# Substitutions in a nanobody designed against the antitoxin HicB

The target was the bacterial antitoxin HicB: MLTYKDYIAKISFDEDENIFHGEIINLRDVITFQGSSVDELKKAFVESVDDYLNFCKTRNEKPDTPLNGFVSLQIPLDTQKKLYNAAKLSGKEFDEWAVDTLQKQAVV

The starting nanobody, numbered sequentially along its chain, was: EVQLVESGGGLVQAGGSLRLFCAASGFTVSDAQMAWLRQAPGKRREWVALIRDDGIKFYADSVKDRFTISRDNAKNTVSLQMNSLKPEDTAIYFCARMGRYFPDLWGQGTQVTVSS

This is the structural model for those sequences.
């Protein structure tokens, strides 16, 4: 994965067109770019981020970032119920319990 | 007035097909990079398919080989053929005009619901 100013891009290669396609991930906004070489791809990535940041600045809007401390998960209803019950039994607010639990499982 | 209007959404059973249409006014679709985006409930908006002004097409991995983006320059429309639909494809689908790297115009969206 490529990173620039805390933005993360997922890269794929289209073998039929001999073109790289990039997508910035974990954003509410959709940002894509392409390049026909690694150098063009990296340049397009940097430009896409800088253009996005400038667009947000000119509109007085705070840019979204992929590592902003928020994650959205779709969880099956039965699992949601179990998670809320577990947090209740622990005596913690759901968000606090969930973060603590995820931190314990994140072995790095 | 520059606008995009989506149509063709609906309810379909898993394994079925739908074709979405996007009518553009106020600009020429063949001069623009056009995309289909989707947003499922509680999820971030994601890119689905893109067609460049030179005709090169890209697809998200989750829809590759099942969806086809096309444009009809005579009718000034973009379409999305969706085959082998899965419940995971349930979302509001948006037609968008991409600026260089991100949308500068999109429509109201059309609901696609895939039942198992």
């Amino acid at each position: 994965m490529l990173t620039y100013k805390d933005y993360i891009a997922k890269i794929s290669f289209d073998e039929d067109e001999n073109i790289f396609h990039g997508e910035i991930i974990n954003l509410r906004d959709v940002i894509t770019f392409q390049g026909s070489s690694v150098d063009e791809l990296k340049k397009a990535f940097v430009e896409s981020v800088d253009d996005y940041l400038n667009f947000c600045k000119t509109r007085n809007e705070k840019p979204d970032t992929p590592l902003n401390g928020f994650v959205s998960l779709q969880i099956p209803l039965d699992t949601q119920k179990k998670l809320y019950n577990a947090a209740k039994l622990s005596g913690k607010e759901f968000d606090e319990w969930a973060v603590d639990t995820l931190q314990k499982q994140a072995v790095v | 007035e520059v606008q995009l209007v989506e149509s063709g959404g609906g309810l379909v059973q898993a394994g079925g097909s739908l074709r979405l249409f996007c009518a553009a006014s106020g600009f020429t679709v063949s001069d623009a990079q056009m995309a289909w985006l989707r947003q499922a409930p509680g999820k971030r908006r994601e890119w689905v398919a893109l067609i460049r002004d030179d005709g090169i097409k890209f697809y998200a991995d989750s829809v590759k080989d099942r969806f086809t983006i096309s444009r009809d320059n005579a009718k000034n429309t973009v379409s999305l053929q969706m085959n082998s639909l899965k419940p995971e494809d349930t979302a509001i689908y948006f037609c968008a005009r991409m600026g260089r790297y991100f949308p500068d115009l999109w429509g109201q969206g059309t609901q696609v619901t895939v039942s198992s």

All structures and binding changes here were computed by a predictive model rather than measured.

## Trial 1: tryptophan in place of Phe58

With tryptophan in place of Phe58 in CDR2, the nanobody was predicted to bind much more tightly. Phenylalanine had touched the target's Asp14, Ile19, His21 and Gln34, whereas the larger ring rested only on His21. The binder's framework residue Trp47 meanwhile left His21 and gained contact with Glu23, Val30 and Ile31, so the benefit may have come from reseating this neighbor against hydrophobic surface. The variant became the parent sequence.

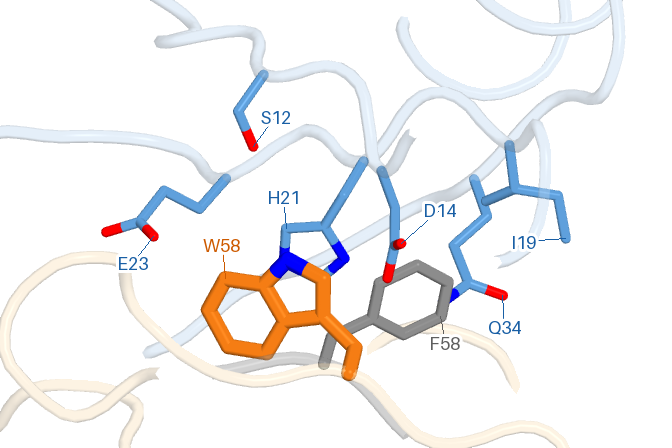
Tryptophan (orange) in place of Phe58 (gray), with target residues in blue, including Asp14, Ile19, His21 and Gln34. Each close-up shows one of several predicted models, with close polar atoms joined by dashes; the description keeps to bonds found in a majority of the models.

## Trial 2: tyrosine in place of Trp58

Tyrosine in place of Trp58 lowered predicted affinity sharply. It touched the same target residues as the original phenylalanine, and the binder's Trp47 returned to His21 and lost Ile31. The binder's Arg52 also lost a hydrogen bond to Gln34, and its Trp106 left Val30. A smaller ring apparently could not support the new arrangement, and Trp58 stayed.

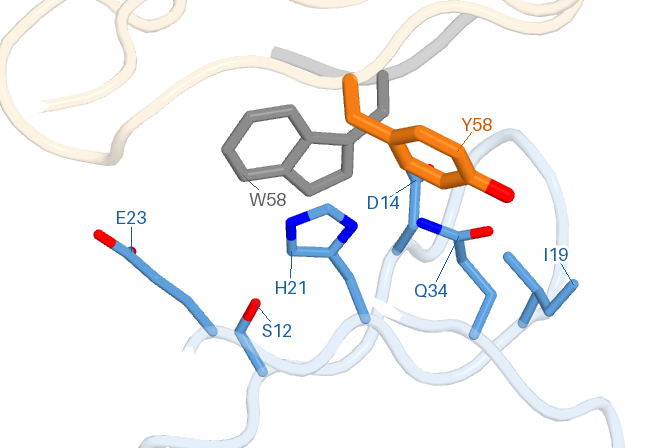
Tyrosine in place of Trp58, near the target's Asp14, Ile19, His21 and Gln34.

## Trial 3: tyrosine in place of Pro103

In CDR3, tyrosine in place of Pro103 was strongly disfavored by the calculation. Proline had lain against the target's Val30, but the tyrosine variant could not be placed reliably. Proline is compact and restricts the backbone, so either added bulk or a looser loop could have been responsible. Pro103 was kept.

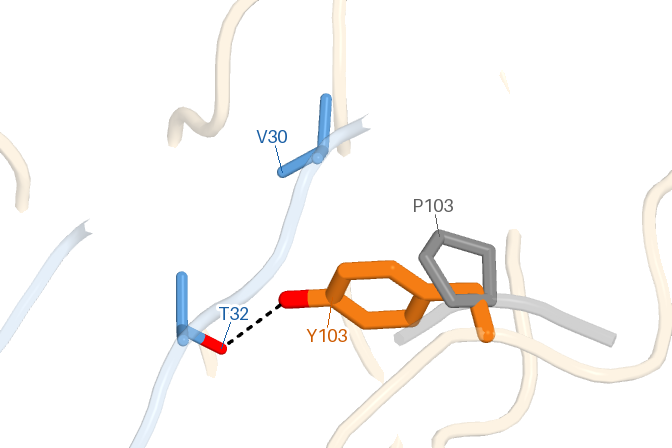
Tyrosine in place of Pro103, beside the target's Val30 and Thr32.

## Trial 4: leucine in place of Phe102

The modelled interaction got much weaker with leucine in place of Phe102. This CDR3 ring had nestled among the target's Ile31, Asp51, Tyr52 and Phe55. Leucine kept the hydrophobic partners but lost Asp51, and probably offered Tyr52 and Phe55 a poorer surface than a flat aromatic ring. The parent sequence was unchanged.

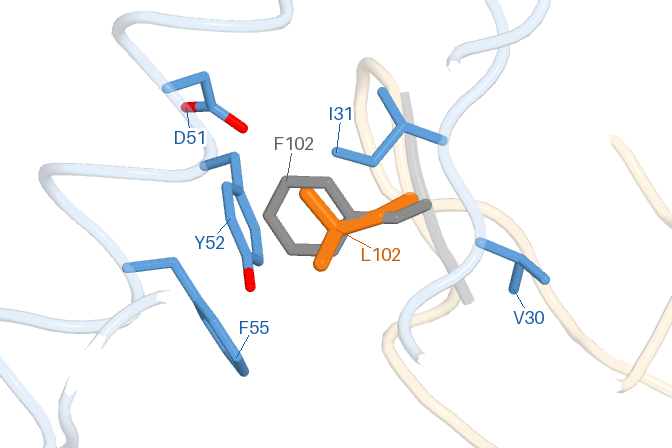
Leucine in place of Phe102, among the target's Ile31, Asp51, Tyr52 and Phe55.

## Trial 5: valine in place of Tyr101

Valine in place of Tyr101, also in CDR3, ranked far lower. Tyrosine had formed a backbone-to-backbone hydrogen bond with the target's Thr32, while its side chain met Phe33, Glu47, Ser48 and Asp51 and hydrogen-bonded to Glu47. Valine lacks both that reach and the hydroxyl, although the variant's placement was too uncertain to show what was lost. Tyr101 remained.

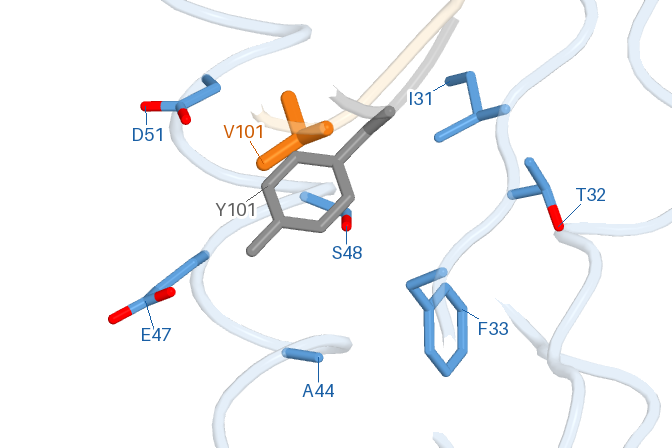
Valine in place of Tyr101, near the target's Thr32, Phe33, Glu47 and Asp51.

## Trial 6: tryptophan in place of Ile56

Predicted affinity was higher with tryptophan in place of Ile56 in CDR2. Isoleucine had touched the target's Glu17 and Ile19. Tryptophan kept these, extended to His21 and Gln34, and hydrogen-bonded to Asp14. A broad ring with an NH donor seemed to suit this partly polar surface, enough to outweigh the loss of the hydrogen bond from the binder's Arg52 to Gln34. The parent sequence now carried Trp56 and Trp58.

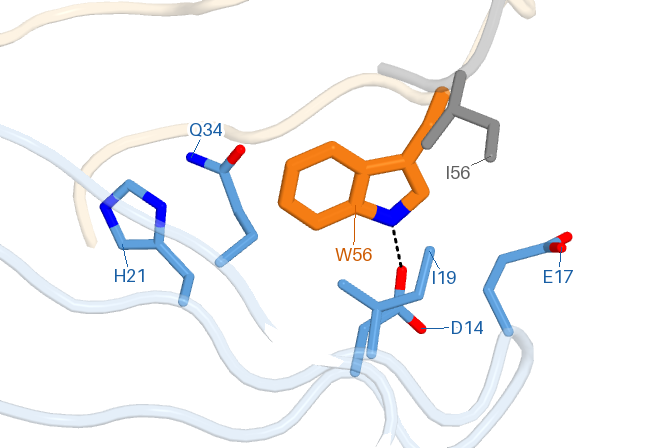
Tryptophan in place of Ile56, with the target's Asp14, Glu17, Ile19, His21 and Gln34.

## Trial 7: arginine in place of Tyr101

With arginine in place of Tyr101, the design was predicted to bind far more weakly. Arginine preserved the backbone bond to the target's Thr32, formed salt bridges with Glu47 and Asp51, and hydrogen-bonded to Ser48. However, it lost tyrosine's contact with Phe33. Pairing charges apparently could not replace a ring fitted between strand and helix, so tyrosine stayed.

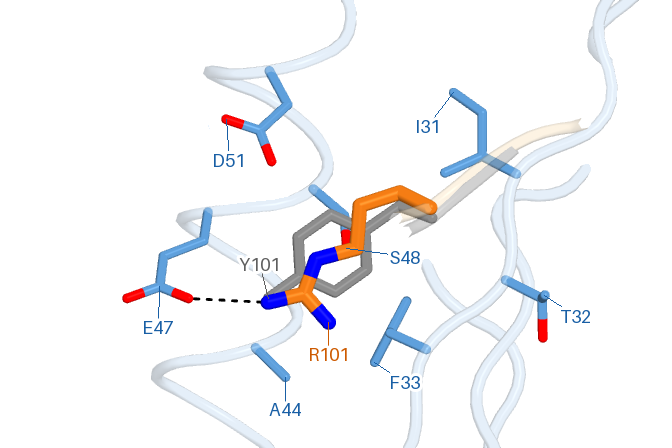
Arginine in place of Tyr101, near the target's Phe33, Glu47, Ser48 and Asp51.

## Trial 8: leucine in place of Phe102, with Trp56 present

On the updated parent sequence, leucine in place of Phe102 again ranked far lower. The ring had still been lodged against the target's Ile31, Asp51, Tyr52 and Phe55, but this time the leucine variant had no dependable binding position. Trp56 evidently did not compensate, and Phe102 was retained.

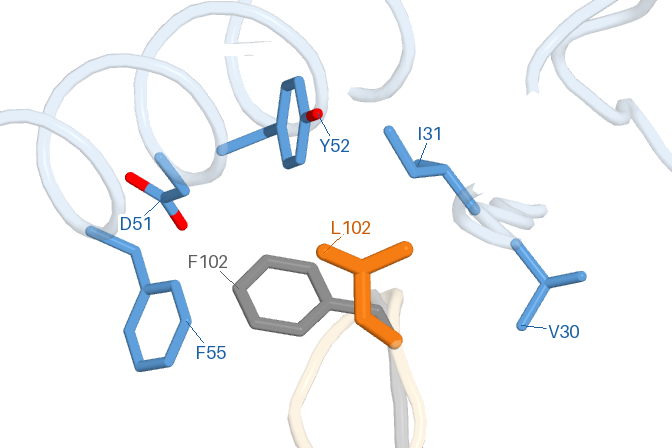
Leucine in place of Phe102, with the variant overlaid on the earlier design's pose near the target's Ile31, Tyr52 and Phe55.

## Trial 9: tryptophan in place of Phe102

Tryptophan in place of Phe102 left predicted affinity about the same. Like phenylalanine, it touched the target's Ile31, Asp51, Tyr52 and Phe55. The site seemed to accept a larger aromatic ring without rewarding it, and the substitution was not carried forward.

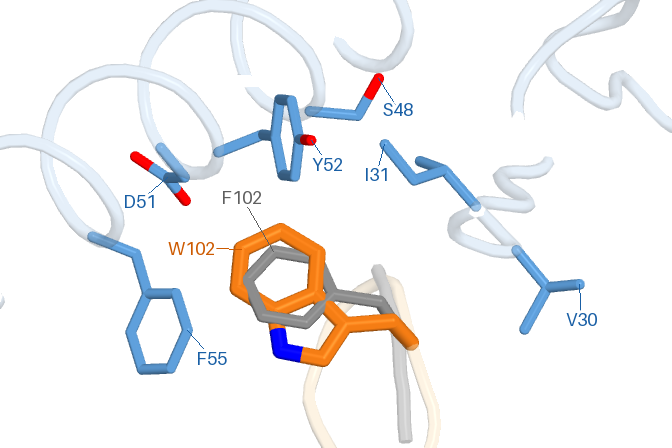
Tryptophan in place of Phe102, among the target's Ile31, Asp51, Tyr52 and Phe55.

## Trial 10: isoleucine in place of Tyr101

The calculation strongly disfavored isoleucine in place of Tyr101. Tyrosine had spanned the target's Phe33 and the helix bearing Ala44, Glu47, Ser48 and Asp51, whereas the isoleucine variant's position was uncertain. Together with the valine and arginine results, this suggested that neither hydrophobicity nor polar bonding alone sufficed. Tyr101 was kept.

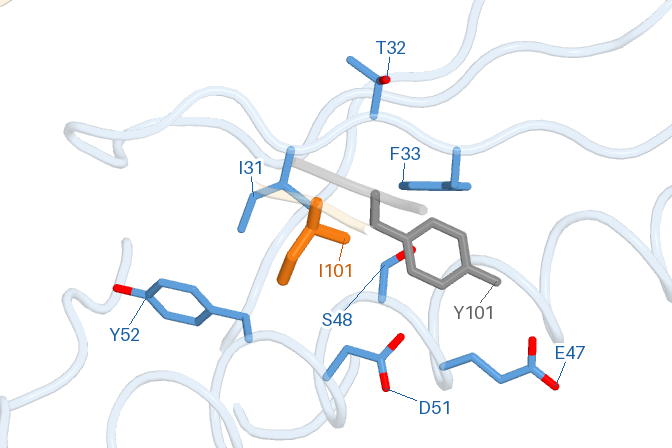
Isoleucine in place of Tyr101, near the target's Thr32, Phe33, Glu47 and Asp51.

## Trial 11: asparagine in place of Lys57

The modelled interaction was essentially unchanged by asparagine in place of Lys57 in CDR2. Both side chains only grazed the target's Asp14, which probably explains why removing the positive charge mattered so little. The parent sequence kept its lysine.

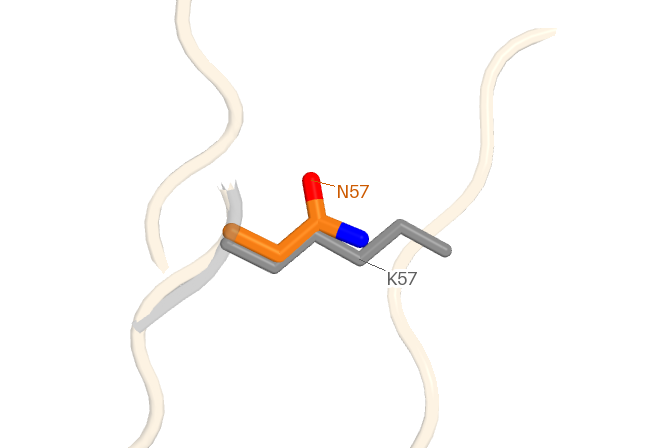
Asparagine in place of Lys57, with no target residue near enough to draw.

## Trial 12: methionine in place of Phe102

Methionine in place of Phe102 made the modelled interaction much weaker. Where phenylalanine had sat against the target's Ile31, Asp51, Tyr52 and Phe55, methionine made no consistent contact. Like leucine, it is hydrophobic but not aromatic, which strengthened the inference that the site needed a ring. Phe102 stayed.

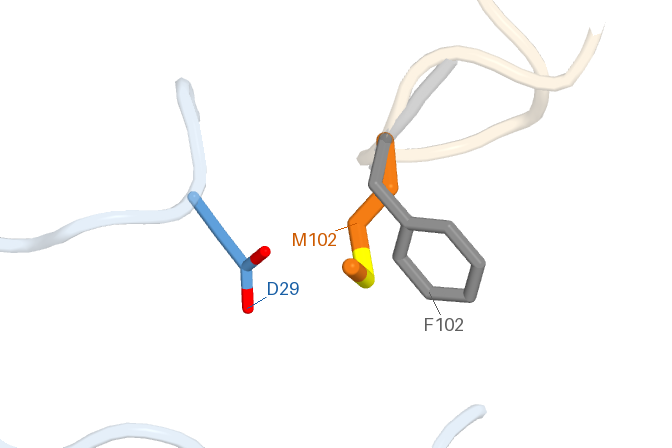
Methionine in place of Phe102, with the old binder overlaid on the new pose and the target's Asp29 drawn.

## Trial 13: tyrosine in place of Arg100

Predicted affinity fell steeply with tyrosine in place of Arg100 in CDR3. Arginine had formed a salt bridge with the target's Glu47, while tyrosine found no lasting partner. The binder's Trp47 also lost Ile31 and its Trp106 lost Val30. New contacts from its Trp58 to Ser12 and Asp14, and a salt bridge from its Asp61 to Lys10, did not make up the difference. The positive charge may have helped anchor the loop beside the acidic helix, and Arg100 remained.

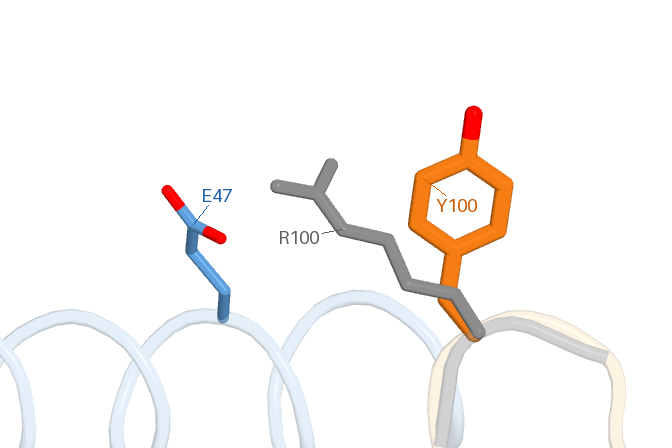
Tyrosine in place of Arg100, near the target's Glu47.

## Trial 14: tyrosine in place of Trp58, with Trp56 present

Tyrosine in place of Trp58 ranked far lower on this parent sequence too. It added the target's Asp14 to the existing His21 contact, but the binder's Trp56 lost His21. The binder's Trp47 moved back to His21, hydrogen-bonded to Glu23, and left Val30 and Ile31. Position 58 again seemed to act through its neighbors, and tryptophan was retained.

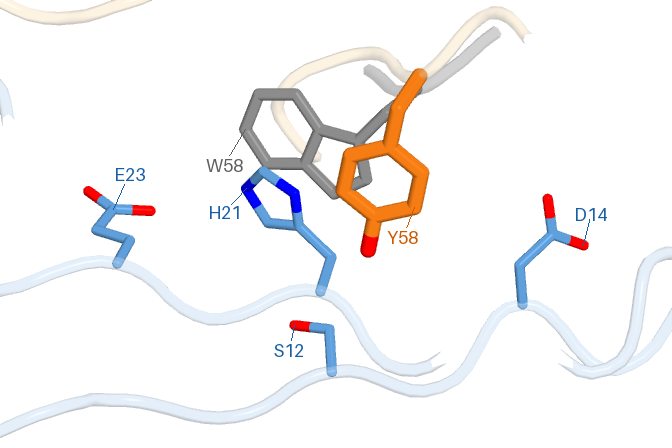
Tyrosine in place of Trp58, near the target's Ser12, Asp14, His21 and Glu23.

## Trial 15: aspartate in place of Leu50

With aspartate in place of Leu50 in CDR2, the nanobody was predicted to bind more weakly. Leucine had only brushed the target's His21, Thr32 and Gln34. Aspartate hydrogen-bonded to His21, and the binder's Trp58 to Ser12, but its Trp47 lost Val30 and Ile31 and its Pro103 lost Val30. The new polar bonds apparently came at the expense of hydrophobic contact, so Leu50 stayed.

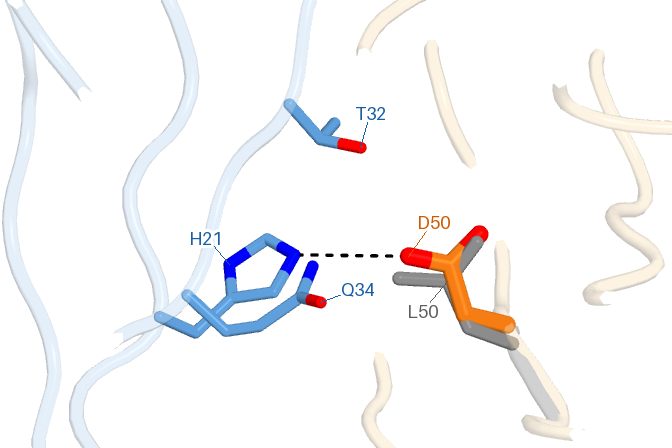
Aspartate in place of Leu50, facing the target's His21, Thr32 and Gln34.

## Trial 16: arginine in place of Leu50

Arginine in place of Leu50 was heavily disfavored by the calculation. It pressed against the target's Thr32 and hydrogen-bonded to it, while the binder's Trp56 lost Ile19. These modest changes did not fully explain so large a drop, though a charge of either sign may be costly to bury here. Leucine was kept.

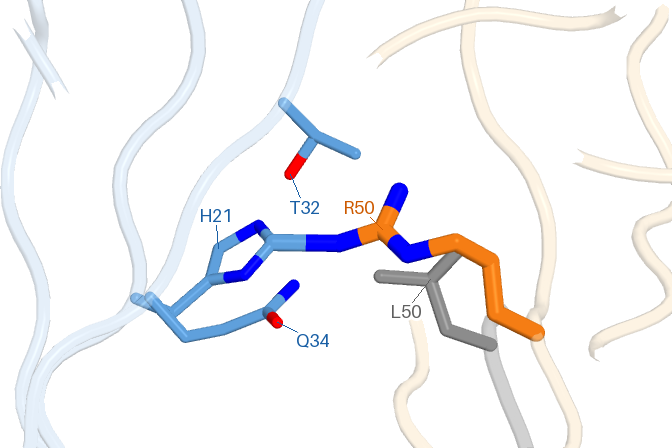
Arginine in place of Leu50, facing the target's His21, Thr32 and Gln34.

## The resulting design and what HicB asks of a binder

The highest-ranked design carried tryptophan in place of both Ile56 and Phe58. It had a confidently modelled interface and was predicted to bind much more tightly than the starting nanobody.

Its sequence was: EVQLVESGGGLVQAGGSLRLFCAASGFTVSDAQMAWLRQAPGKRREWVALIRDDGWKWYADSVKDRFTISRDNAKNTVSLQMNSLKPEDTAIYFCARMGRYFPDLWGQGTQVTVSS

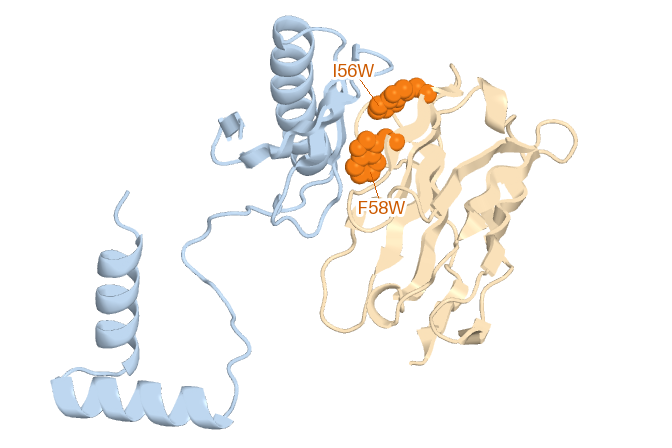
The final complex, with the target in pale blue, the binder in pale orange and the substituted side chains, Trp56 and Trp58, as orange spheres.

In CDR3, the predictions favored aromatic side chains between the target's strand and helix. Binder position 101 did best with tyrosine, which met Phe33 and hydrogen-bonded to Glu47 while its backbone paired with Thr32. Position 102 needed phenylalanine or tryptophan against Ile31, Tyr52 and Phe55. On either side, the calculation preferred a positive arginine at 100, near Glu47, and a compact proline at 103, on Val30.

In CDR2, the predictions favored tryptophan at 56, covering Ile19 and bonding to Asp14, and at 58, resting on His21. The latter appeared to help seat the binder's Trp47 against Val30 and Ile31. The framework's Leu37 and Trp106 also touched Val30, and its Arg44 lay along Asn26 and Leu27, but no framework position was varied. Position 57 accepted lysine or asparagine.

The predictions argued against non-aromatic side chains at 101 or 102, a smaller ring at 58, a charge at 50, and tyrosine at 100 or 103. Extra hydrogen bonds and salt bridges did not raise predicted affinity when they came at the cost of aromatic or hydrophobic contact.